Mutations in a nanobody designed against translation initiation factor IF-3

A glutamate projected from a helix at the centre of the chosen site on translation initiation factor IF-3, from candidate phyla bacteria. Beside it lay a methionine, a leucine and the exposed edge of a strand. The binder was a nanobody of 113 residues. None of the designs was made or assayed, and all structures and outcomes were computed.

Target sequence: MTLRARINNQIRVPEVRVIDDAGKMVGIMKTEEALALAREKEVDLVEISPQAKPPVVKLLNYDKYRYQQEKAAQEAKKKVKKVTMKGIRLSIRIGEHDLNFKSKQTVEFVQEGNKVKVDVVMRGREQAHPELAFDLIKKFQSLITIPFIKEAGPTKMGNTVSIIIGPQSK

Starting nanobody: QVQLQESGGGLVQPGGSLRLSCAASGTIFRISSMGWYRQAPGKERELVASIFSLGSTYYAESVEGRFTISRDNVKNTLYLQMNSLKPEDTAMYYCRDRLSGSWGQGTQVTVSS

Here is the predicted structure of the unmutated complex.
């Protein structure tokens, strides 16, 4: 349930910070003076930041604002799903069971339309042998049973070798 | 009650300046919440600028950047500095004390070449 903004006489605080209908900051005034200004301009006084000190209000036509908010919400429901970046971490000493588990996780993320950053983290003496991290990345790719695109890497940065994979475009 | 007397109007060329004054008398309170309004021939009276009790100011979009409202609480006088005047600023200008609701009698501003 979305809380409705307080408007006009619902605004009971003694002072408010006013933003005018052009978006310009007017400043702090007594609430009754802000209400009078709204009446003179034939608009509403709408509380947009109730937690501010003093609360922030804006001069605007509330019915038009509500209609535009509802229309924007309907358009947002129609928009394409947002692609995110998921992270998978491997260690050089990862066991076969855990490697297979993480490969399944990666498949699921890619099937959902996400990009996946796979990091092989080297510890201690392992840092002297970055070829092992590159080999593990190669092995991990072979366990991905669905089509994918290699978007970046493999690259070494510090103690980590990384690859970014994502869904294959159709 | 509060009596308001505007002065400072007159004839000025486009691009010129005028400073309007509004002297308040008879009020128990110092002037604190005041406005300047104008009425052009055939039009309704409109708000031009306000100064509020805590010092904030508001300007109509048509005068923003050209007009400045101020007050002198020692003299009980409200001012409107009008710069870069245009023919469309031609009107009778009124001050108003929001506390009492009183209006002044007006001062004519005419901008023409």
């Amino acid at each position: 349930m979305t809380l409705r903004a307080r408007i006009n006489n619902q605004i009971r605080v003694p002072e408010v910070r006013v933003i005018d209908d052009a978006g310009k900051m007017v400043g702090i005034m007594k609430t009754e003076e802000a209400l009078a200004l709204a009446r003179e301009k034939e608009v509403d006084l709408v509380e947009i930041s109730p937690q501010a000190k003093p609360p922030v209000v804006k001069l605007l036509n509330y019915d038009k604002y509500r209609y535009q908010q509802e229309k924007a919400a309907q358009e947002a429901k129609k928009k394409v799903k947002k692609v995110t970046m998921k992270g998978i971490r491997l260690s050089i000493r990862i066991g076969e069971h855990d490697l297979n588990f993480k490969s399944k996780q990666t498949v699921e993320f890619v099937q959902e339309g996400n990009k996946v950053k796979v990091d092989v983290v080297m510890r201690g003496r392992e840092q002297a042998h970055p070829e092992l991290a590159f080999d593990l990345i190669k092995k991990f790719q072979s366990l991905i049973t669905i089509p994918f695109i290699k978007e970046a890497g493999p690259t070494k940065m510090g103690n980590t070798v990384s690859i970014i994979i994502g869904p294959q475009s159709k | 009650q509060v009596q308001l007397q505007e002065s400072g109007g007159g004839l000025v060329q486009p691009g010129g300046s005028l400073r309007l004054s509004c002297a308040a008398s008879g009020t128990i309170f110092r002037i604190s919440s005041m406005g300047w309004y104008r009425q052009a021939p055939g039009k309704e009276r409109e708000l031009v600028a306000s100064i509020f009790s805590l010092g904030s100011t508001y300007y109509a979009e048509s005068v923003e950047g050209r007009f400045t409202i101020s007050r002198d609480n020692v003299k009980n006088t409200l001012y409107l500095q009008m710069n870069s005047l245009k023919p469309e600023d031609t009107a009778m200008y009124y001050c108003r004390d929001r506390l009492s609701g009183s209006w002044g009698q007006g001062t004519q501003v005419t901008v023409s070449s």

Residues were numbered sequentially along each chain, without an antibody numbering scheme. Initially, the nanobody's CDR2 lay across the target strand from V26 to M29 and the helix bearing the central glutamate, E33. CDR1 also touched target E33, while CDR3 and framework Y37 met target E40. All mutations were in the nanobody, and each variant was compared with its parent, the best design up to that point.

S53M/S56T altered two CDR2 serines. S53 had hydrogen-bonded to target E33 through backbone and side chain, while S56 had rested on target G27 and bonded to the backbone of I28. The pair was predicted to be severely damaging, and no reliable pose emerged. Methionine lacks a hydroxyl and threonine adds a branch that might crowd the strand, but their effects could not be separated.

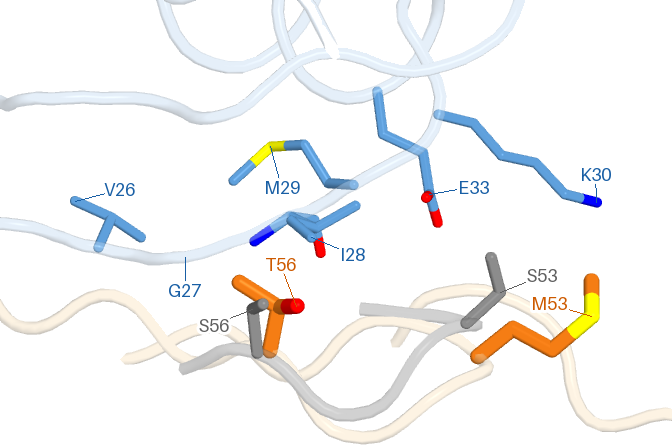
S53M/S56T overlaid on the parent's pose near target G27, I28 and E33, with old side chains gray, new ones orange and target residues blue. These views use one predicted model apiece and draw its polar contacts as dashes; some don't hold up in repeat predictions, and the text doesn't count them.

I31R replaced a CDR1 isoleucine that had no persistent contact with the target. The prediction was advantageous, and this variant became the parent. R31 made no lasting contact either, so the interface offered no direct explanation.

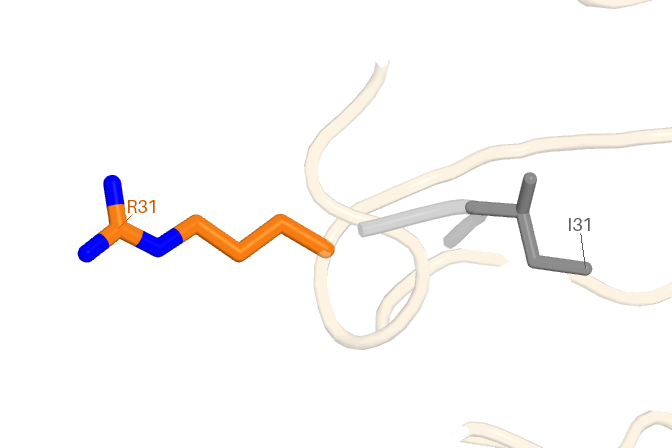
I31R with the old binder overlaid on the new pose, and no target residue near enough to be drawn.

R96Y/R98Y exchanged the CDR3 arginines, each of which had formed a salt bridge with target E40. This was predicted to be highly damaging, and the complex could not be modelled with confidence. Tyrosine can donate a hydrogen bond but carries no charge, so the loss of positive charge beside E40 was a likely cause.

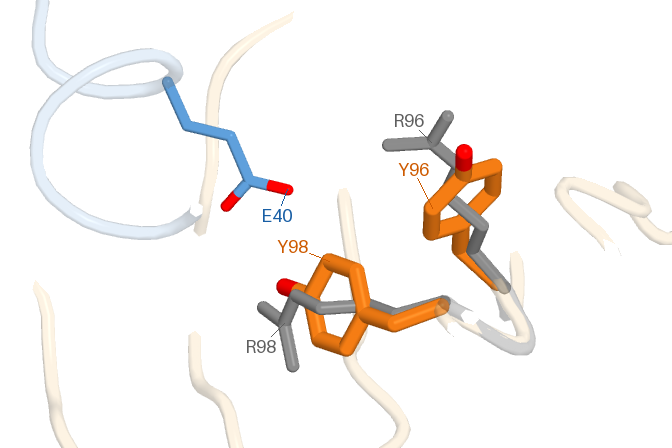
R96Y/R98Y overlaid on the parent's pose beside target E40.

In F52I, the CDR2 phenylalanine that had lain against target M29, E33 and L37 became isoleucine. Heavy damage was predicted, with no dependable pose. Isoleucine is also hydrophobic, but it is shorter and branches near the backbone, and it probably could not cover the surface between strand and helix as the ring had.

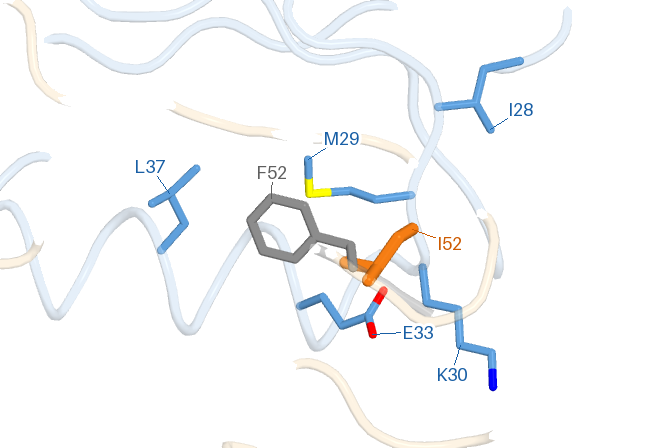
F52I overlaid on the parent's pose among target M29, E33 and L37.

S56N put an amide in place of the serine that had contacted target G27 and the I28 backbone. It was predicted to be damaging. N56 bonded to the backbone of target V26 instead, and other contacts shifted. Nanobody Y58 gained a hydrogen bond to target D20, R98 met target A36, and L99 met target E32. Meanwhile, nanobody L54, Y58 and E64 lost their packing against target E15, K41 and K24, respectively. The longer side chain appeared to have displaced the binder into a poorer fit.

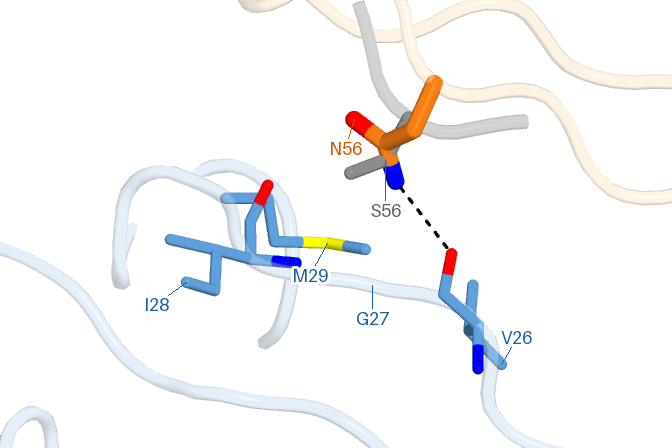
S56N beside the target strand from V26 to M29.

S53P/Y58D changed the serine bonded to target E33 and a CDR2 tyrosine that had packed against target V26, L37 and K41 and hydrogen-bonded to K41. The combination was predicted to be very damaging and yielded no trustworthy pose. Proline has neither a backbone NH nor a hydroxyl to offer a carboxylate. Aspartate could in principle pair with K41, but it gives up the ring and brings negative charge near target D20. Either mutation might have sufficed.

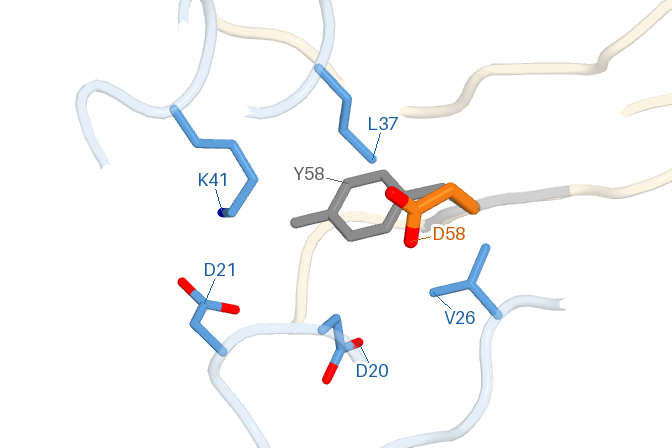
Y58D overlaid on the parent's pose near target D20, V26, L37 and K41.

S33K/S53D introduced charges at two nanobody serines that had both hydrogen-bonded to target E33, with S33 of CDR1 also packing against it. The predicted effect was strongly damaging, and the binder's placement became uncertain. Aspartate at position 53 would be expected to repel the glutamate. Lysine might have attracted it, but its own effect remained unknown.

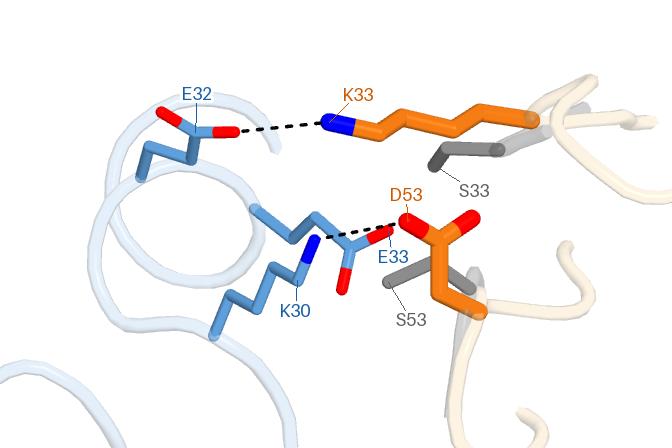
S33K/S53D near target K30, E32 and E33.

R98K substituted lysine for one of the CDR3 arginines paired with target E40. This conservative mutation was predicted to be advantageous and was carried forward with I31R. K98 kept the salt bridge. Its compact charged group may have fitted more easily beside nanobody R96, although the contacts showed no difference.

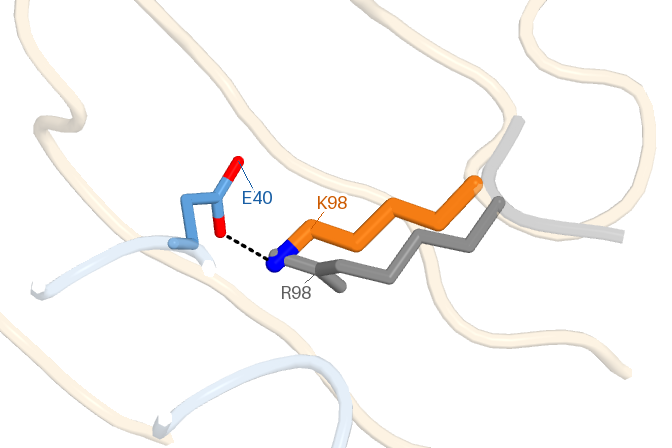
R98K beside target E40.

R30P/S56G combined a mutation at a CDR1 arginine lacking stable target contacts with removal of the serine side chain beside target G27 and I28. Together they were predicted to be severely damaging. P30 remained out of steady contact, and G56 only grazed target V26 and I28, without the hydrogen bond. Losing that bond was a plausible cause, though proline could also have distorted CDR1.

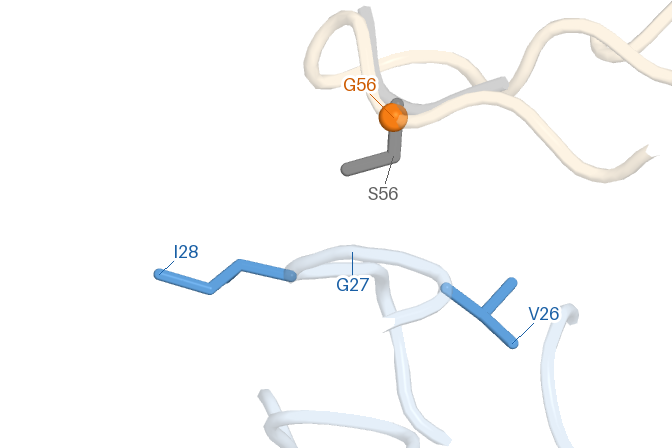
S56G beside target V26, G27 and I28.

L54G/Y58D shortened two CDR2 residues. L54 had covered target E15 and M29, and Y58 had spanned target V26, L37 and K41. A large damaging effect was predicted, and no convincing complex was obtained. The pair probably removed too much nonpolar surface from the loop, but neither mutation was examined alone.

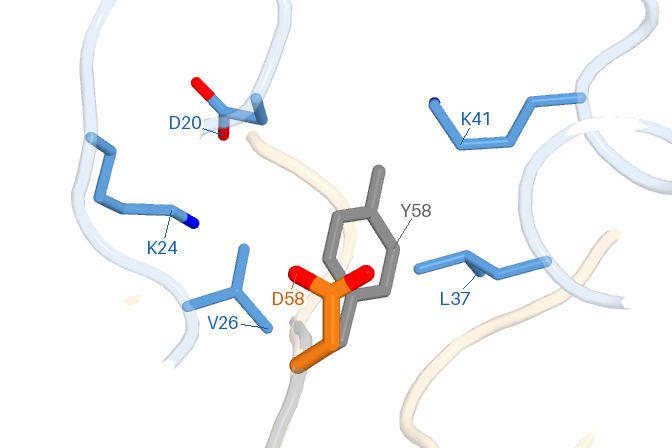
Y58D overlaid on the parent's pose among target D20, K24, V26, L37 and K41.

S33E/F52W replaced the CDR1 serine bonded to target E33 and the phenylalanine seated on target M29, E33 and L37. This variant was predicted to be highly damaging and lacked a reliable pose. The new glutamate would have faced a like charge, and tryptophan may have been too large for the available space. Which mattered more was unresolved.

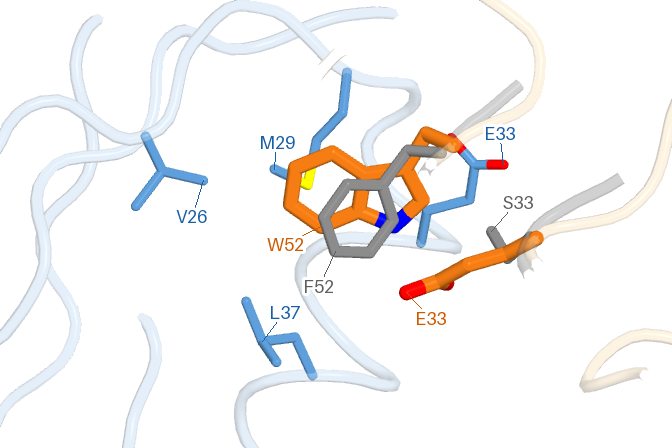
S33E/F52W overlaid on the parent's pose near target M29, E33 and L37.

R30E/S33F reversed the charge of the noncontacting CDR1 arginine and put a ring in place of the serine bonded to target E33. The pair was predicted to be advantageous, and both mutations joined the parent. Nanobody E30 made no persistent contact, whereas F33 lay against target E33 and A36. Broader packing on the helix may have outweighed the lost hydrogen bond, although an indirect contribution from R30E could not be excluded.

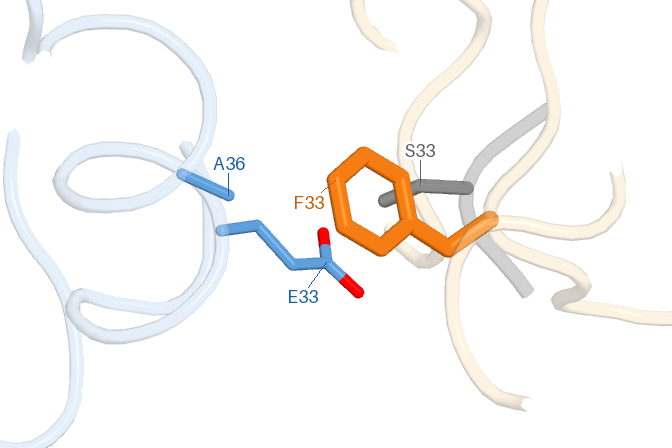
S33F against target E33 and A36.

F52N placed a small polar residue where the CDR2 ring had touched target M29, E33 and L37. It was predicted to be very damaging, leaving no credible pose. Asparagine probably lacked both the reach and the nonpolar surface to cover the methionine and leucine.

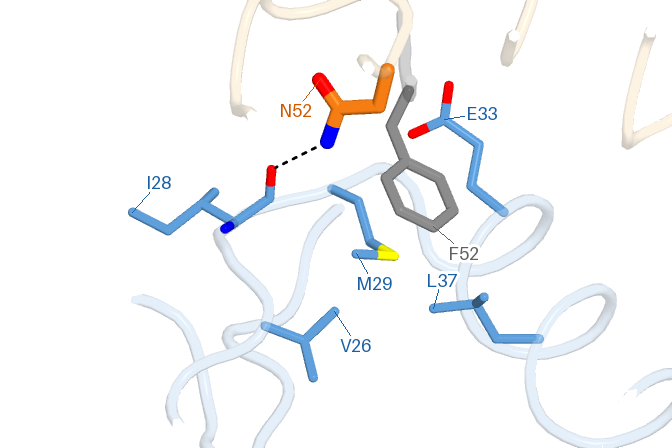
F52N overlaid on the parent's pose near target M29, E33 and L37.

F52M gave the same position, between target M29, E33 and L37, a flexible hydrophobic chain. The prediction was damaging, though less so than for isoleucine or asparagine in their respective parents. M52 still packed against target M29 and E33 but no longer against L37. Its length apparently preserved part of the fit, while full coverage seemed to need the breadth of the ring.

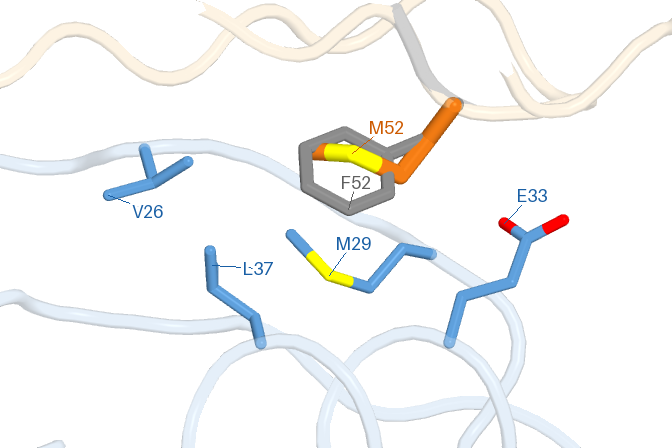
F52M among target V26, M29, E33 and L37.

L54H/S56N altered the leucine lying on target E15 and M29 and the serine bonded to the target I28 backbone. Severe damage was predicted, and no pose could be assigned with confidence. S56N alone had been less damaging in an earlier parent, which suggested that a polar histidine against M29 added to the cost.

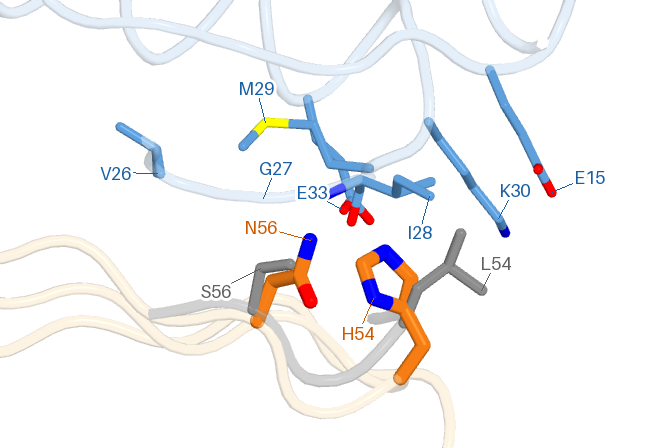
L54H/S56N overlaid on the parent's pose near target E15, G27, I28 and M29.

K98R restored arginine at the CDR3 position where lysine had formed a salt bridge with target E40. The reversion was predicted to be strongly damaging, even though R98 also formed that bridge. The direction agreed with the earlier R98K result, but the effect was larger in this parent, which carried R30E/S33F. The contacts did not account for it.

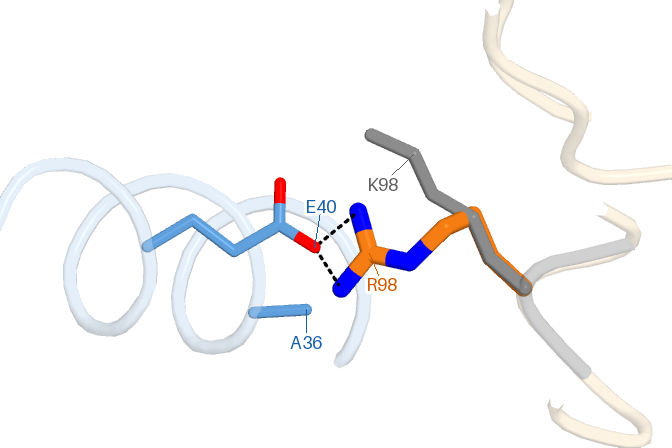
K98R near target A36 and E40.

The best design overall carried R30E/I31R/S33F/R98K. It was predicted to be greatly improved over the starting nanobody, although its modelled interface was only moderately certain.

Final nanobody: QVQLQESGGGLVQPGGSLRLSCAASGTIFERSFMGWYRQAPGKERELVASIFSLGSTYYAESVEGRFTISRDNVKNTLYLQMNSLKPEDTAMYYCRDKLSGSWGQGTQVTVSS

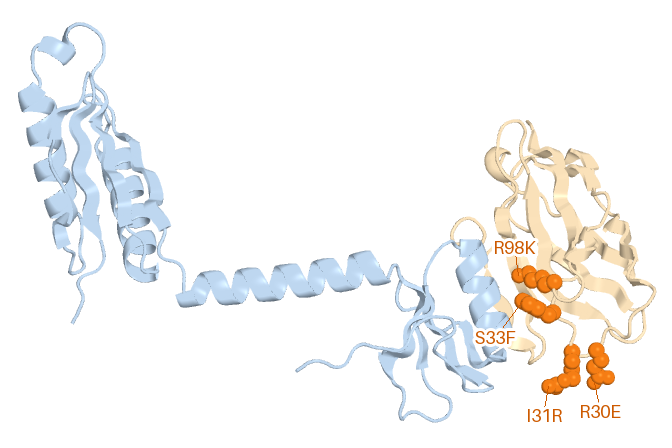
The whole final complex, with the target pale blue, the nanobody pale orange and the side chains that differed from the start as orange spheres.

Taken together, the predictions favored keeping CDR2 intact. Phenylalanine at nanobody position 52 covered target M29, E33 and L37 better than isoleucine, asparagine or methionine. Serine at position 56 suited the strand edge and its I28 backbone better than asparagine. They also favored retaining S53 as a hydrogen-bond donor to target E33, L54 as nonpolar cover for target M29, and Y58 across target V26, L37 and K41, although these were changed only in pairs. The framework contacts, Y37 with target E40 and E64 with target K24, were never varied.

Outside CDR2, the predictions favored positive charge at nanobody positions 96 and 98 opposite target E40, with lysine preferred at 98. They also favored phenylalanine at position 33 against the helix, introduced together with glutamate at 30, and arginine at 31 for reasons that remained unclear. Among the changes they disfavored were combinations that placed acidic side chains beside target E33, removed the charges facing target E40, or stripped the hydrophobic side chains from CDR2.